Scientist: This site asks a binder to cover exposed nonpolar side chains while accommodating the charged and polar groups around them, which are costly to strip of water. The target is chloroplastic NAD(P)H-quinone oxidoreductase subunit J from Chaetosphaeridium globosum.

Its sequence is: MLDLFNKTSQVQGRISAWLASNNLPHRPLGFDYQGVETLQIKPEDWPSIAVALYVNGFNYLRCQCGYDVYPGGPLASVYYLTKVDDNVDQPEEVCIKIFVPRENPKIPSIFWVWKTADYQERETYDMLGIVYESHPNLKRILMPESWLGWPLRKDYITPDFYELQDAY

The starting minibinder, 79 residues long, is: GRRRKFKAIVTVKEVDSEDGKYKMYEVHIILKDDDRTKEFLPPEMSKSFFKSLLRGRRALLGVDMDEESKKLVERVLNE

Predicted structure:
């Protein structure tokens, strides 16, 4: 998988250090503007790291989404995980990014770890074509089942609706 | 902050795929702490997905498996 952040070493945060101490492969990507530690994880490492993060207290998937990095480039699946504790006002959060090739974009589903991922993985599949392996019902949810293409890809070309309308 | 510690009980079974052409793996993960039990019942998984899951199993404290599951895991990791 291409690593679009490969030009500089990134600051290792507490979550990266914990993963490293458990020999769980990842690449630190630094912190976002809000101070959220961000990590790159390869698809083949995701199932085990997802369980490890859950065990470490990241019990809440706040958001799963995706994006197209650039036309002809990789696609990304993004997860925001939060430690929700009854007595914590500002819970710890981590952002996971998984990059996959545009041509064969497959990522293990983590629906079985965080059930709230059900529709979010379906939405990302519908919009970008990322296949979430072992998802129990991975089919389009926003576009019609017969829809051609992946609308949120940067190289997406809208079907010619005027030609279709003229045919009828 | 402090990480919560869990004991994990894992059982694994090898089953045939629907078409019988290859093996799939059923994994049952039970996490226990002092106050609660959490179960993970993943879908049946391919060998490669199963091996991927095993790479991180060390991060679970107190992993316990019956002898059949241990033997299966060792065999699959050596293939």
């Amino acid at each position: 998988m291409l690593d679009l952040f490969n030009k500089t070493s990134q600051v290792q945060g507490r979550i990266s250090a914990w993963l490293a101490s458990n020999n769980l492969p990842h690449r630190p990507l630094g912190f976002d503007y809000q101070g959220v530690e961000t990590l790159q994880i390869k698809p083949e490492d995701w199932p085990s790291i997802a369980v490890a993060l859950y065990v470490n207290g990241f019990n809440y998937l706040r958001c799963q989404c995706g994006y197209d990095v650039y036309p002809g480039g990789p696609l990304a699946s993004v997860y925001y995980l939060t430690k929700v504790d009854d007595n914590v006002d500002q819970p710890e959060e981590v952002c996971i990014k998984i990059f996959v090739p545009r041509e064969n974009p497959k990522i293990p589903s983590i629906f079985w770890v965080w059930k709230t991922a059900d529709y979010q993985e379906r939405e990302t599949y519908d919009m970008l074509g990322i296949v979430y392996e072992s998802h129990p019902n991975l089919k389009r949810i926003l576009m019609p089942e017969s829809w051609l293409g992946w609308p949120l890809r940067k190289d997406y070309i809208t079907p010619d609706f005027y030609e279709l309308q003229d045919a009828y | 902050g402090r990480r919560r510690k869990f004991k994990a009980i894992v059982t694994v079974k090898e089953v045939d795929s629907e078409d019988g052409k290859y093996k799939m793996y059923e994994v049952h993960i039970i996490l226990k702490d002092d106050d609660r039990t959490k179960e993970f019942l993943p879908p049946e998984m391919s060998k490669s997905f199963f091996k991927s899951l095993l790479r991180g199993r060390r991060a679970l404290l107190g992993v316990d498996m019956d002898e059949e599951s241990k033997k299966l895991v060792e065999r699959v990791l050596n293939e």

Colleague: Every structure here is a model of the two proteins together, and every binding outcome is a prediction drawn from those models, with nothing measured. Each variant is built on the current lead, initially the starting design, and compared with it.

Scientist: Binder P43 sits in a strand, against target W112 and S134. After P43->D, does predicted binding go down?

Colleague: Yes, sharply, and the variant has no reliable pose. Aspartate probably pays heavily for bringing a charge up against the tryptophan ring. Proline stays.

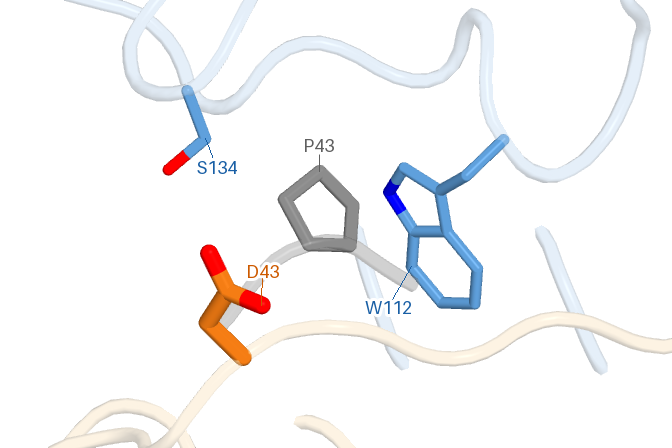
Binder P43->D beside target W112 and S134, with the old side chain gray, the new one orange and target residues blue. Throughout, dashed lines are the polar contacts of just the one model drawn; only those that persist from model to model count as bonds in the text.

Scientist: L53, in the binder's first helix, rests on target S48. True or false: L53->I weakens predicted binding.

Colleague: True, it is predicted to be weaker, and its placement is uncertain. Isoleucine is just as large and nonpolar but branches nearer the backbone, so shape seems to matter here. The current lead keeps leucine.

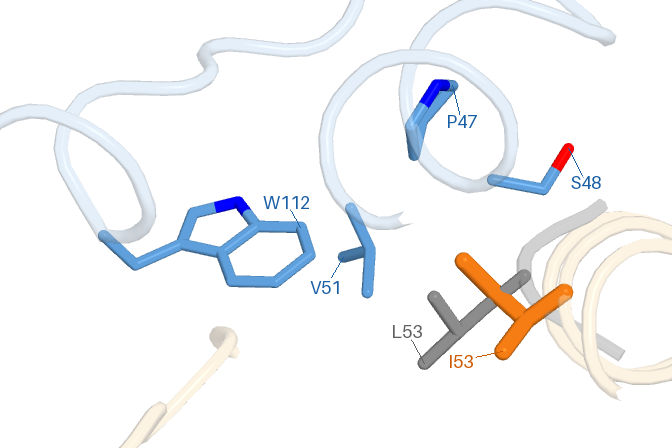
Binder L53->I with target P47, S48, V51 and W112.

Scientist: Binder loop residue L60 touches target V51 and V55. Is L60->F expected to enhance or reduce affinity?

Colleague: It is expected to reduce it, so the swap is dropped. No dependable pose emerges, but a broad, rigid ring may fit against those valines less easily than leucine.

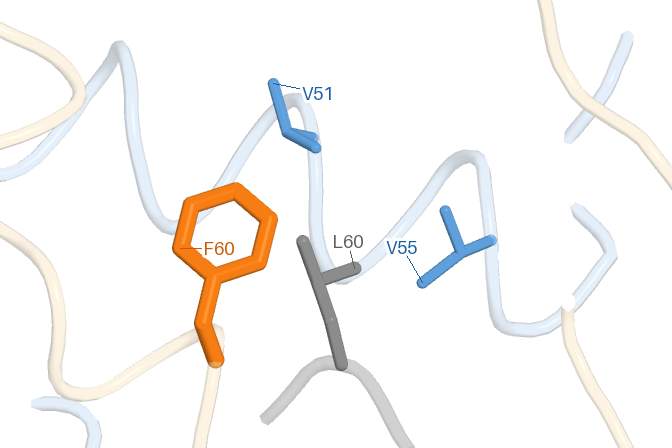
Binder L60->F with target V51 and V55.

Scientist: Along the binder helix, F49 contacts target P47 and P108, G56 grazes target L24 and S48, and R58 grazes target N22 and N23. With F49->W, G56->N and R58->E together, does predicted binding fall?

Colleague: No, it stays about level, and the current lead stands. Tryptophan keeps both prolines and adds target S134. Asparagine meets target L24 and S48, hydrogen bonding to the serine, while glutamate finds no steady partner. Elsewhere some packing is gained, but binder S52 loses its backbone hydrogen bond to target S48, and binder L60 leaves target V55. Gains and losses may cancel, though no swap can be judged separately.

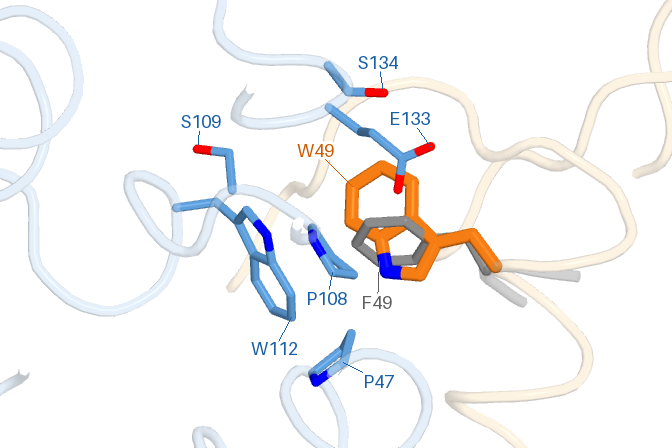
Binder F49->W with target P47, P108, W112, E133 and S134.

Scientist: Back to binder L53, against target S48. True or false: L53->Y makes a weaker binder in the model.

Colleague: True, predicted binding is far weaker, with no trustworthy pose. The bulky, polar-tipped ring probably crowds the site. Taken with isoleucine, this suggests a space suited to leucine, which remains.

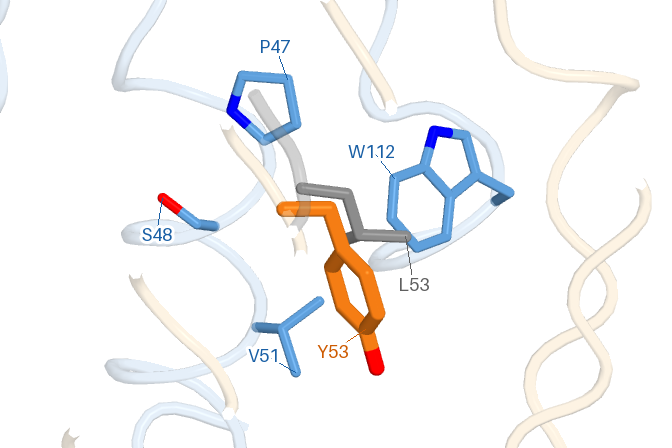
Binder L53->Y with target P47, S48, V51 and W112.

Scientist: R55 on the binder helix forms a salt bridge with target D45. Should we expect R55->E to raise or lower affinity?

Colleague: Expect it to lower affinity. The pose is unresolved, but reversing the charge presumably turns attraction to that aspartate into repulsion. Arginine is retained.

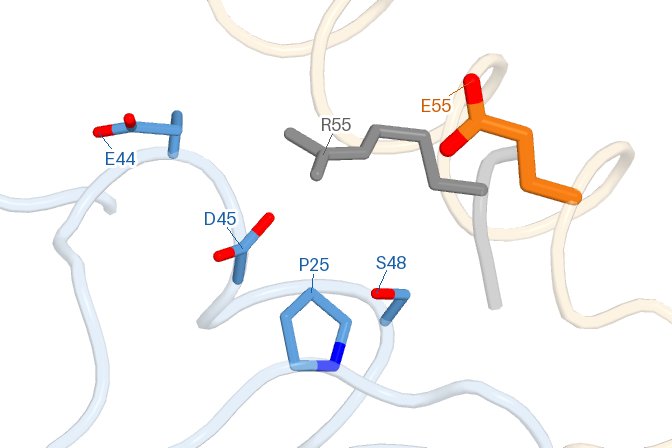
Binder R55->E, overlaid on the earlier design's pose, with target P25, E44, D45 and S48.

Scientist: Binder L60 lies against target V51 and V55. After L60->R, does predicted binding drop?

Colleague: Yes, steeply, and the model cannot place the binder with confidence. Valines offer nothing to compensate a charge, which may be why arginine fares so poorly. Leucine stays.

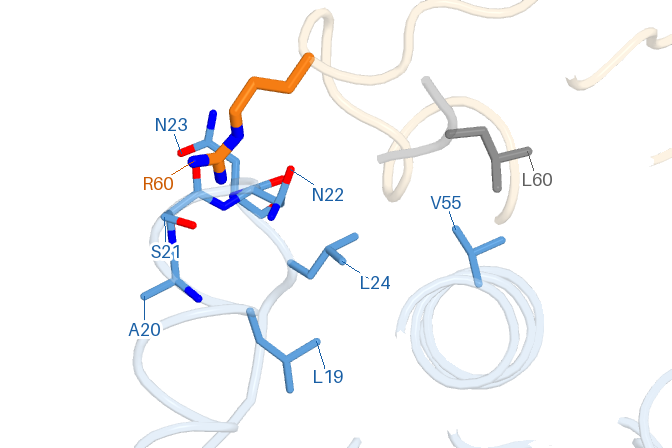
Binder L60->R, overlaid on the earlier design's pose, with target N22, N23, L24 and V55.

Scientist: The binder's own S48, in its helix, has no steady target contact. True or false: S48->R weakens predicted binding.

Colleague: False, it is predicted to strengthen. Arginine forms a salt bridge with target E44, apparently spanning a gap that serine cannot. This variant becomes the current lead.

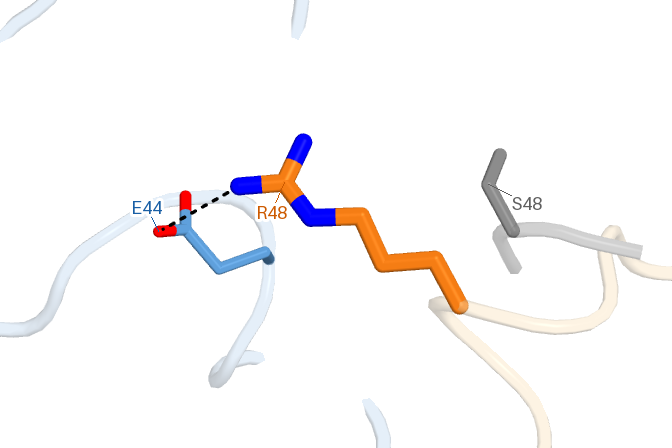
Binder S48->R with target E44.

Scientist: Binder loop residue F40 nestles among target V51, Y54, W112 and V113. Is F40->I expected to enhance or reduce affinity?

Colleague: It is expected to reduce it greatly. Isoleucine makes no lasting contact, and the pose shifts. Binder F6 leaves target V55, binder K38 leaves target Y54, and the new salt bridge breaks. The phenyl ring seems to anchor the wider interface with a reach that isoleucine lacks, and it is kept.

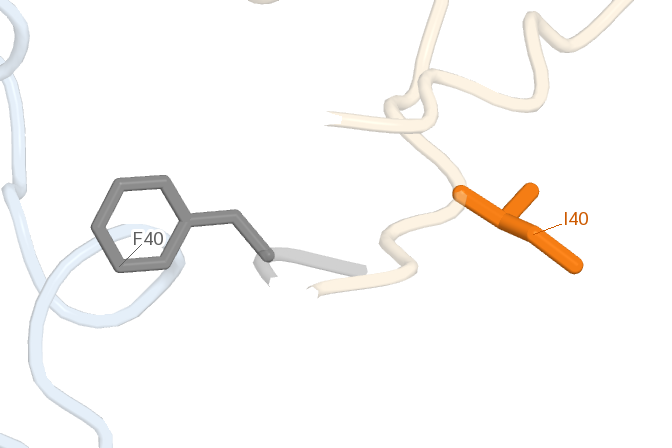
Binder F40->I, with the old binder overlaid on the new pose and no target residue close enough to draw.

Scientist: G56 in the binder helix only brushes target L24 and S48. After G56->R, does predicted binding go down?

Colleague: Yes, by a lot, leaving no reliable pose. Asparagine is accommodated here in the earlier combination, so there appears to be some room, but probably too little for a long, charged side chain. The swap is discarded.

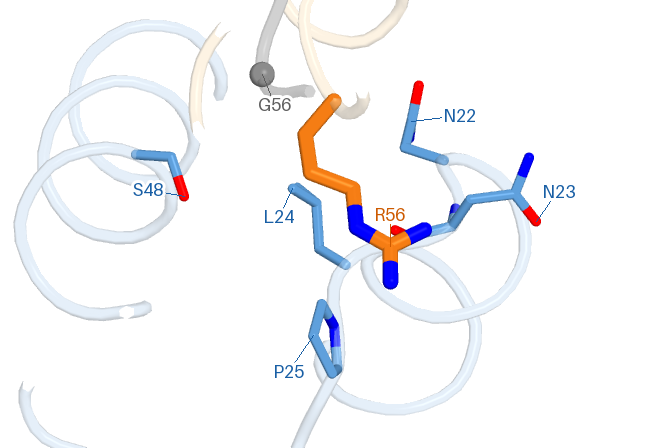
Binder G56->R, overlaid on the earlier design's pose, with target N22, N23, L24, P25 and S48.

Scientist: R58, on the same binder helix, skims target N22 and N23. True or false: R58->L weakens predicted binding.

Colleague: True, it is predicted to be much weaker, and the current lead is unchanged. No convincing pose emerges, and arginine's faint contacts do not explain so large a loss. Since glutamate is tolerated in combination, this edge may prefer a polar residue.

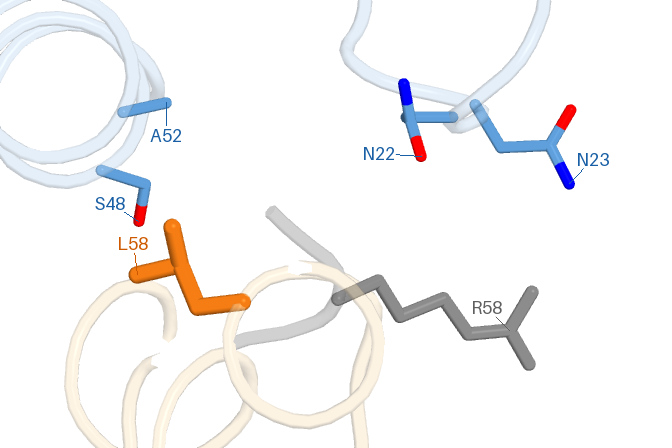
Binder R58->L with target N22, N23, S48 and A52.

Scientist: In a binder strand, P43 touches target W112 and S134, while its neighbor E44 just brushes that serine. Binder F49, on the helix, now lies against target E44 and P108. Are P43->V, E44->I and F49->Y together expected to raise or lower affinity?

Colleague: They are expected to raise it, and all three enter the current lead. Valine keeps the contact with target W112, and binder I44 hydrogen bonds through its backbone to target S134. Tyrosine preserves the ring's contacts and adds packing and a hydrogen bond with target E133.

Nearby, binder P42 gives up target W112, while binder L41 settles against target F111 and W112 and forms a backbone-to-backbone hydrogen bond with the latter. Both the added hydroxyl and the reseated loop could help, but the credit cannot be divided among the swaps.

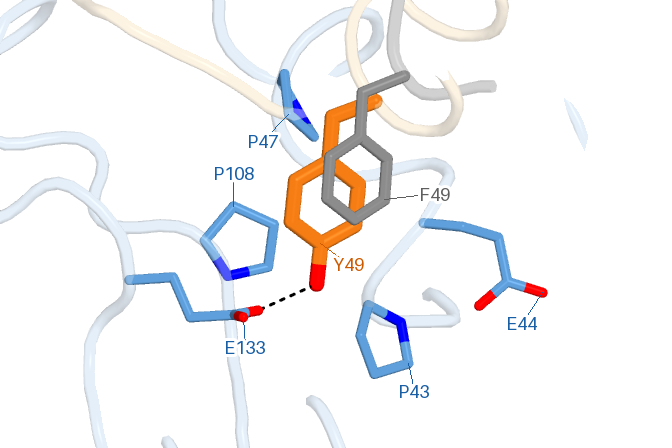
Binder F49->Y with target P43, E44, P47, P108 and E133.

Scientist: That binder loop residue, L41, touches target F111, W112 and K115, besides making its backbone bond. After L41->E, does predicted binding fall?

Colleague: Yes, it falls, so leucine stays. Glutamate forms a salt bridge with target K115 but loses both aromatic contacts and the backbone bond. The bridge from binder R48 to target E44 also goes. An exposed ion pair probably cannot repay those losses, even with some new contacts along the helix.

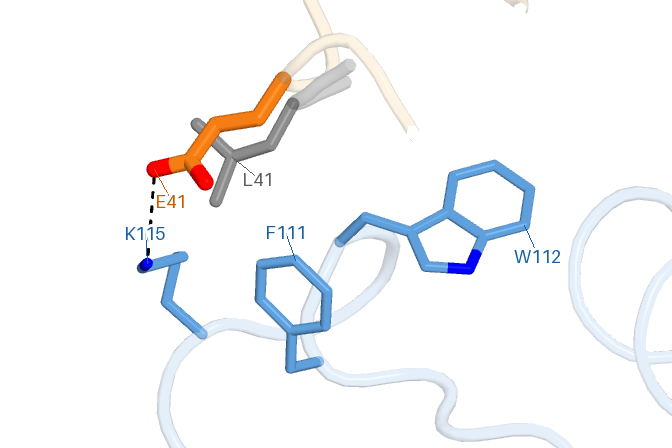
Binder L41->E with target F111, W112 and K115.

Scientist: Take binder R58 again, lightly touching target N22 and N23. True or false: R58->H weakens predicted binding.

Colleague: False; the prediction barely shifts, and the swap is not carried forward. Histidine just grazes target N22. That fits an edge position accepting various polar side chains without needing a full positive charge.

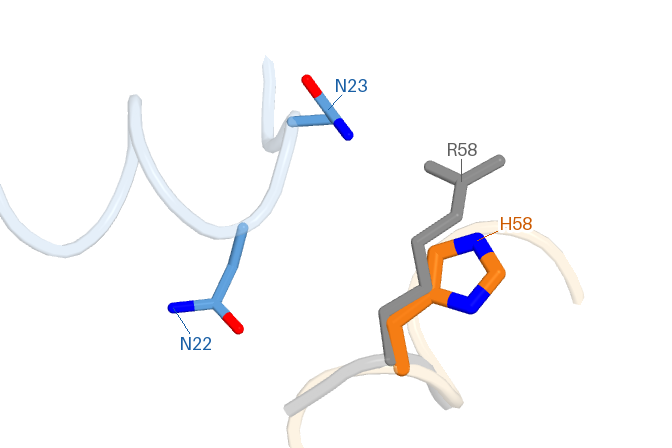
Binder R58->H with target N22 and N23.

Scientist: In the binder loop, F40 contacts target V51, Y54, W112 and V113, and P42 brushes target F111. On the binder helix, A59 touches target W18 and A52. Is combining F40->Y, P42->I and A59->V expected to enhance or reduce affinity?

Colleague: It is expected to reduce it severely, so the current lead holds. Neither new loop residue makes a steady contact, and binder L41 loses target F111 and its backbone bond to target W112. Valine keeps alanine's partners and adds target N22. The damage appears centered on the loop, perhaps because a hydroxyl suits the nonpolar patch poorly or because proline's rigidity is lost. This variant alone cannot assign blame.

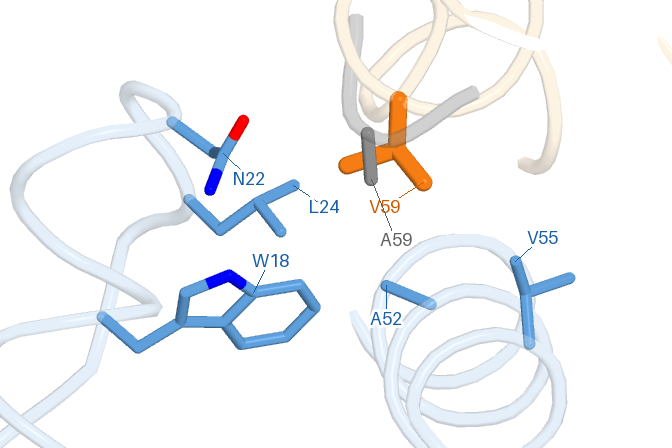
Binder A59->V, within the combined variant, with target W18, N22, L24, A52 and V55.

Scientist: With binder A59 still against target W18 and A52, does predicted binding go down after A59->V alone?

Colleague: No, it goes up instead, and valine joins the current lead. It contacts target W18, N22, A52 and V55, although binder L60 loses that last residue. The extra methyl groups probably fill space that alanine leaves open. This points to the loop swaps, alone or in combination, as the source of the previous loss.

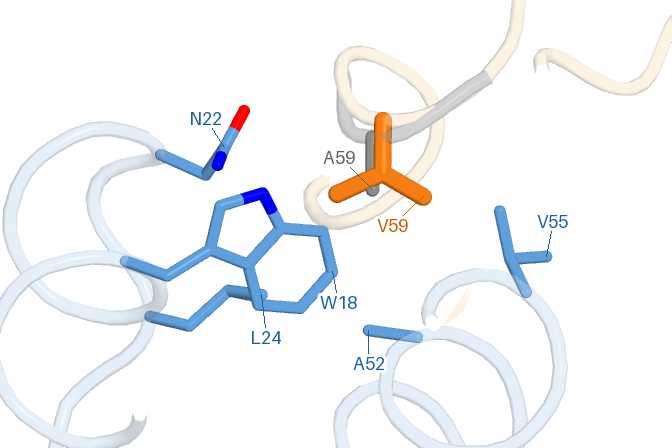
Binder A59->V alone, with target W18, N22, L24, A52 and V55.

Scientist: Binder G56 still makes only glancing contact with target L24 and S48. True or false: G56->A weakens predicted binding.

Colleague: False, it is predicted to bind more strongly, and the swap is kept. Alanine rests against target S48 and V51. Binder R58 gains a hydrogen bond to the backbone of target N23, while binder L53 loses target S48. A methyl group probably fills a gap too tight for arginine, and alanine also favors a helix more than glycine does.

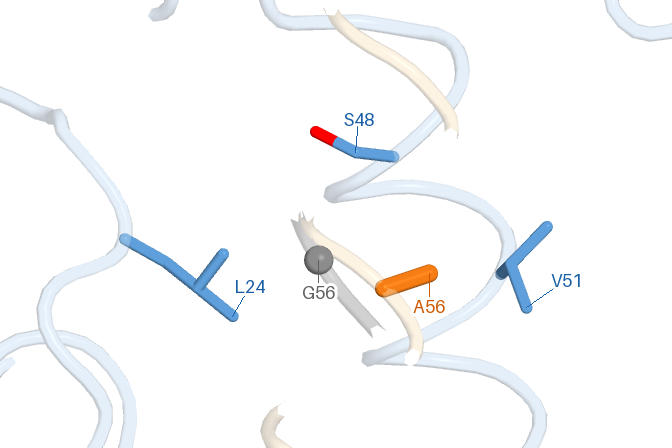
Binder G56->A with target L24, S48 and V51.

Scientist: Which design comes out best overall?

Colleague: The one carrying P43->V, E44->I, S48->R, F49->Y, G56->A and A59->V. It is predicted to bind far better than the start, with a confidently modeled interface.

Its sequence is: GRRRKFKAIVTVKEVDSEDGKYKMYEVHIILKDDDRTKEFLPVIMSKRYFKSLLRARRVLLGVDMDEESKKLVERVLNE

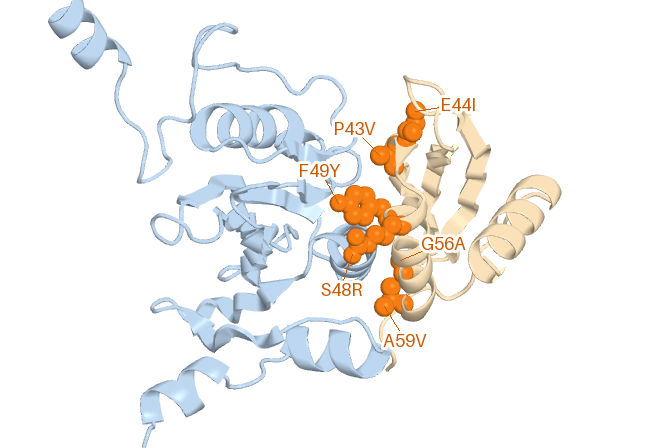
The whole final complex, with the target pale blue, the binder pale orange and side chains that differ from the start as orange spheres.

Scientist: So what does this target want from a binder?

Colleague: The predictions favor a closely fitted nonpolar center. In the binder loop, that means phenylalanine at 40 against target V51, Y54, W112 and V113, and leucine at 41 against target F111 and W112, with its backbone bond intact. Along the binder helix, they favor leucine at 53, a small alanine at 56 and valine at 59, with leucine just beyond at 60.

Around that center they favor matched polar groups: binder arginines at 48 and 55 facing target E44 and D45, though the first bridge does not persist in the final model, and a polar residue at binder 58. Binder Y49, bonded to target E133, is supported only as a package with binder V43 and I44.

They disfavor the charges tried at binder 41, 43, 56 and 60, charge reversal at 55, leucine at 58, a phenyl ring at 60, and reshaping 40 or 53, even with another nonpolar side chain.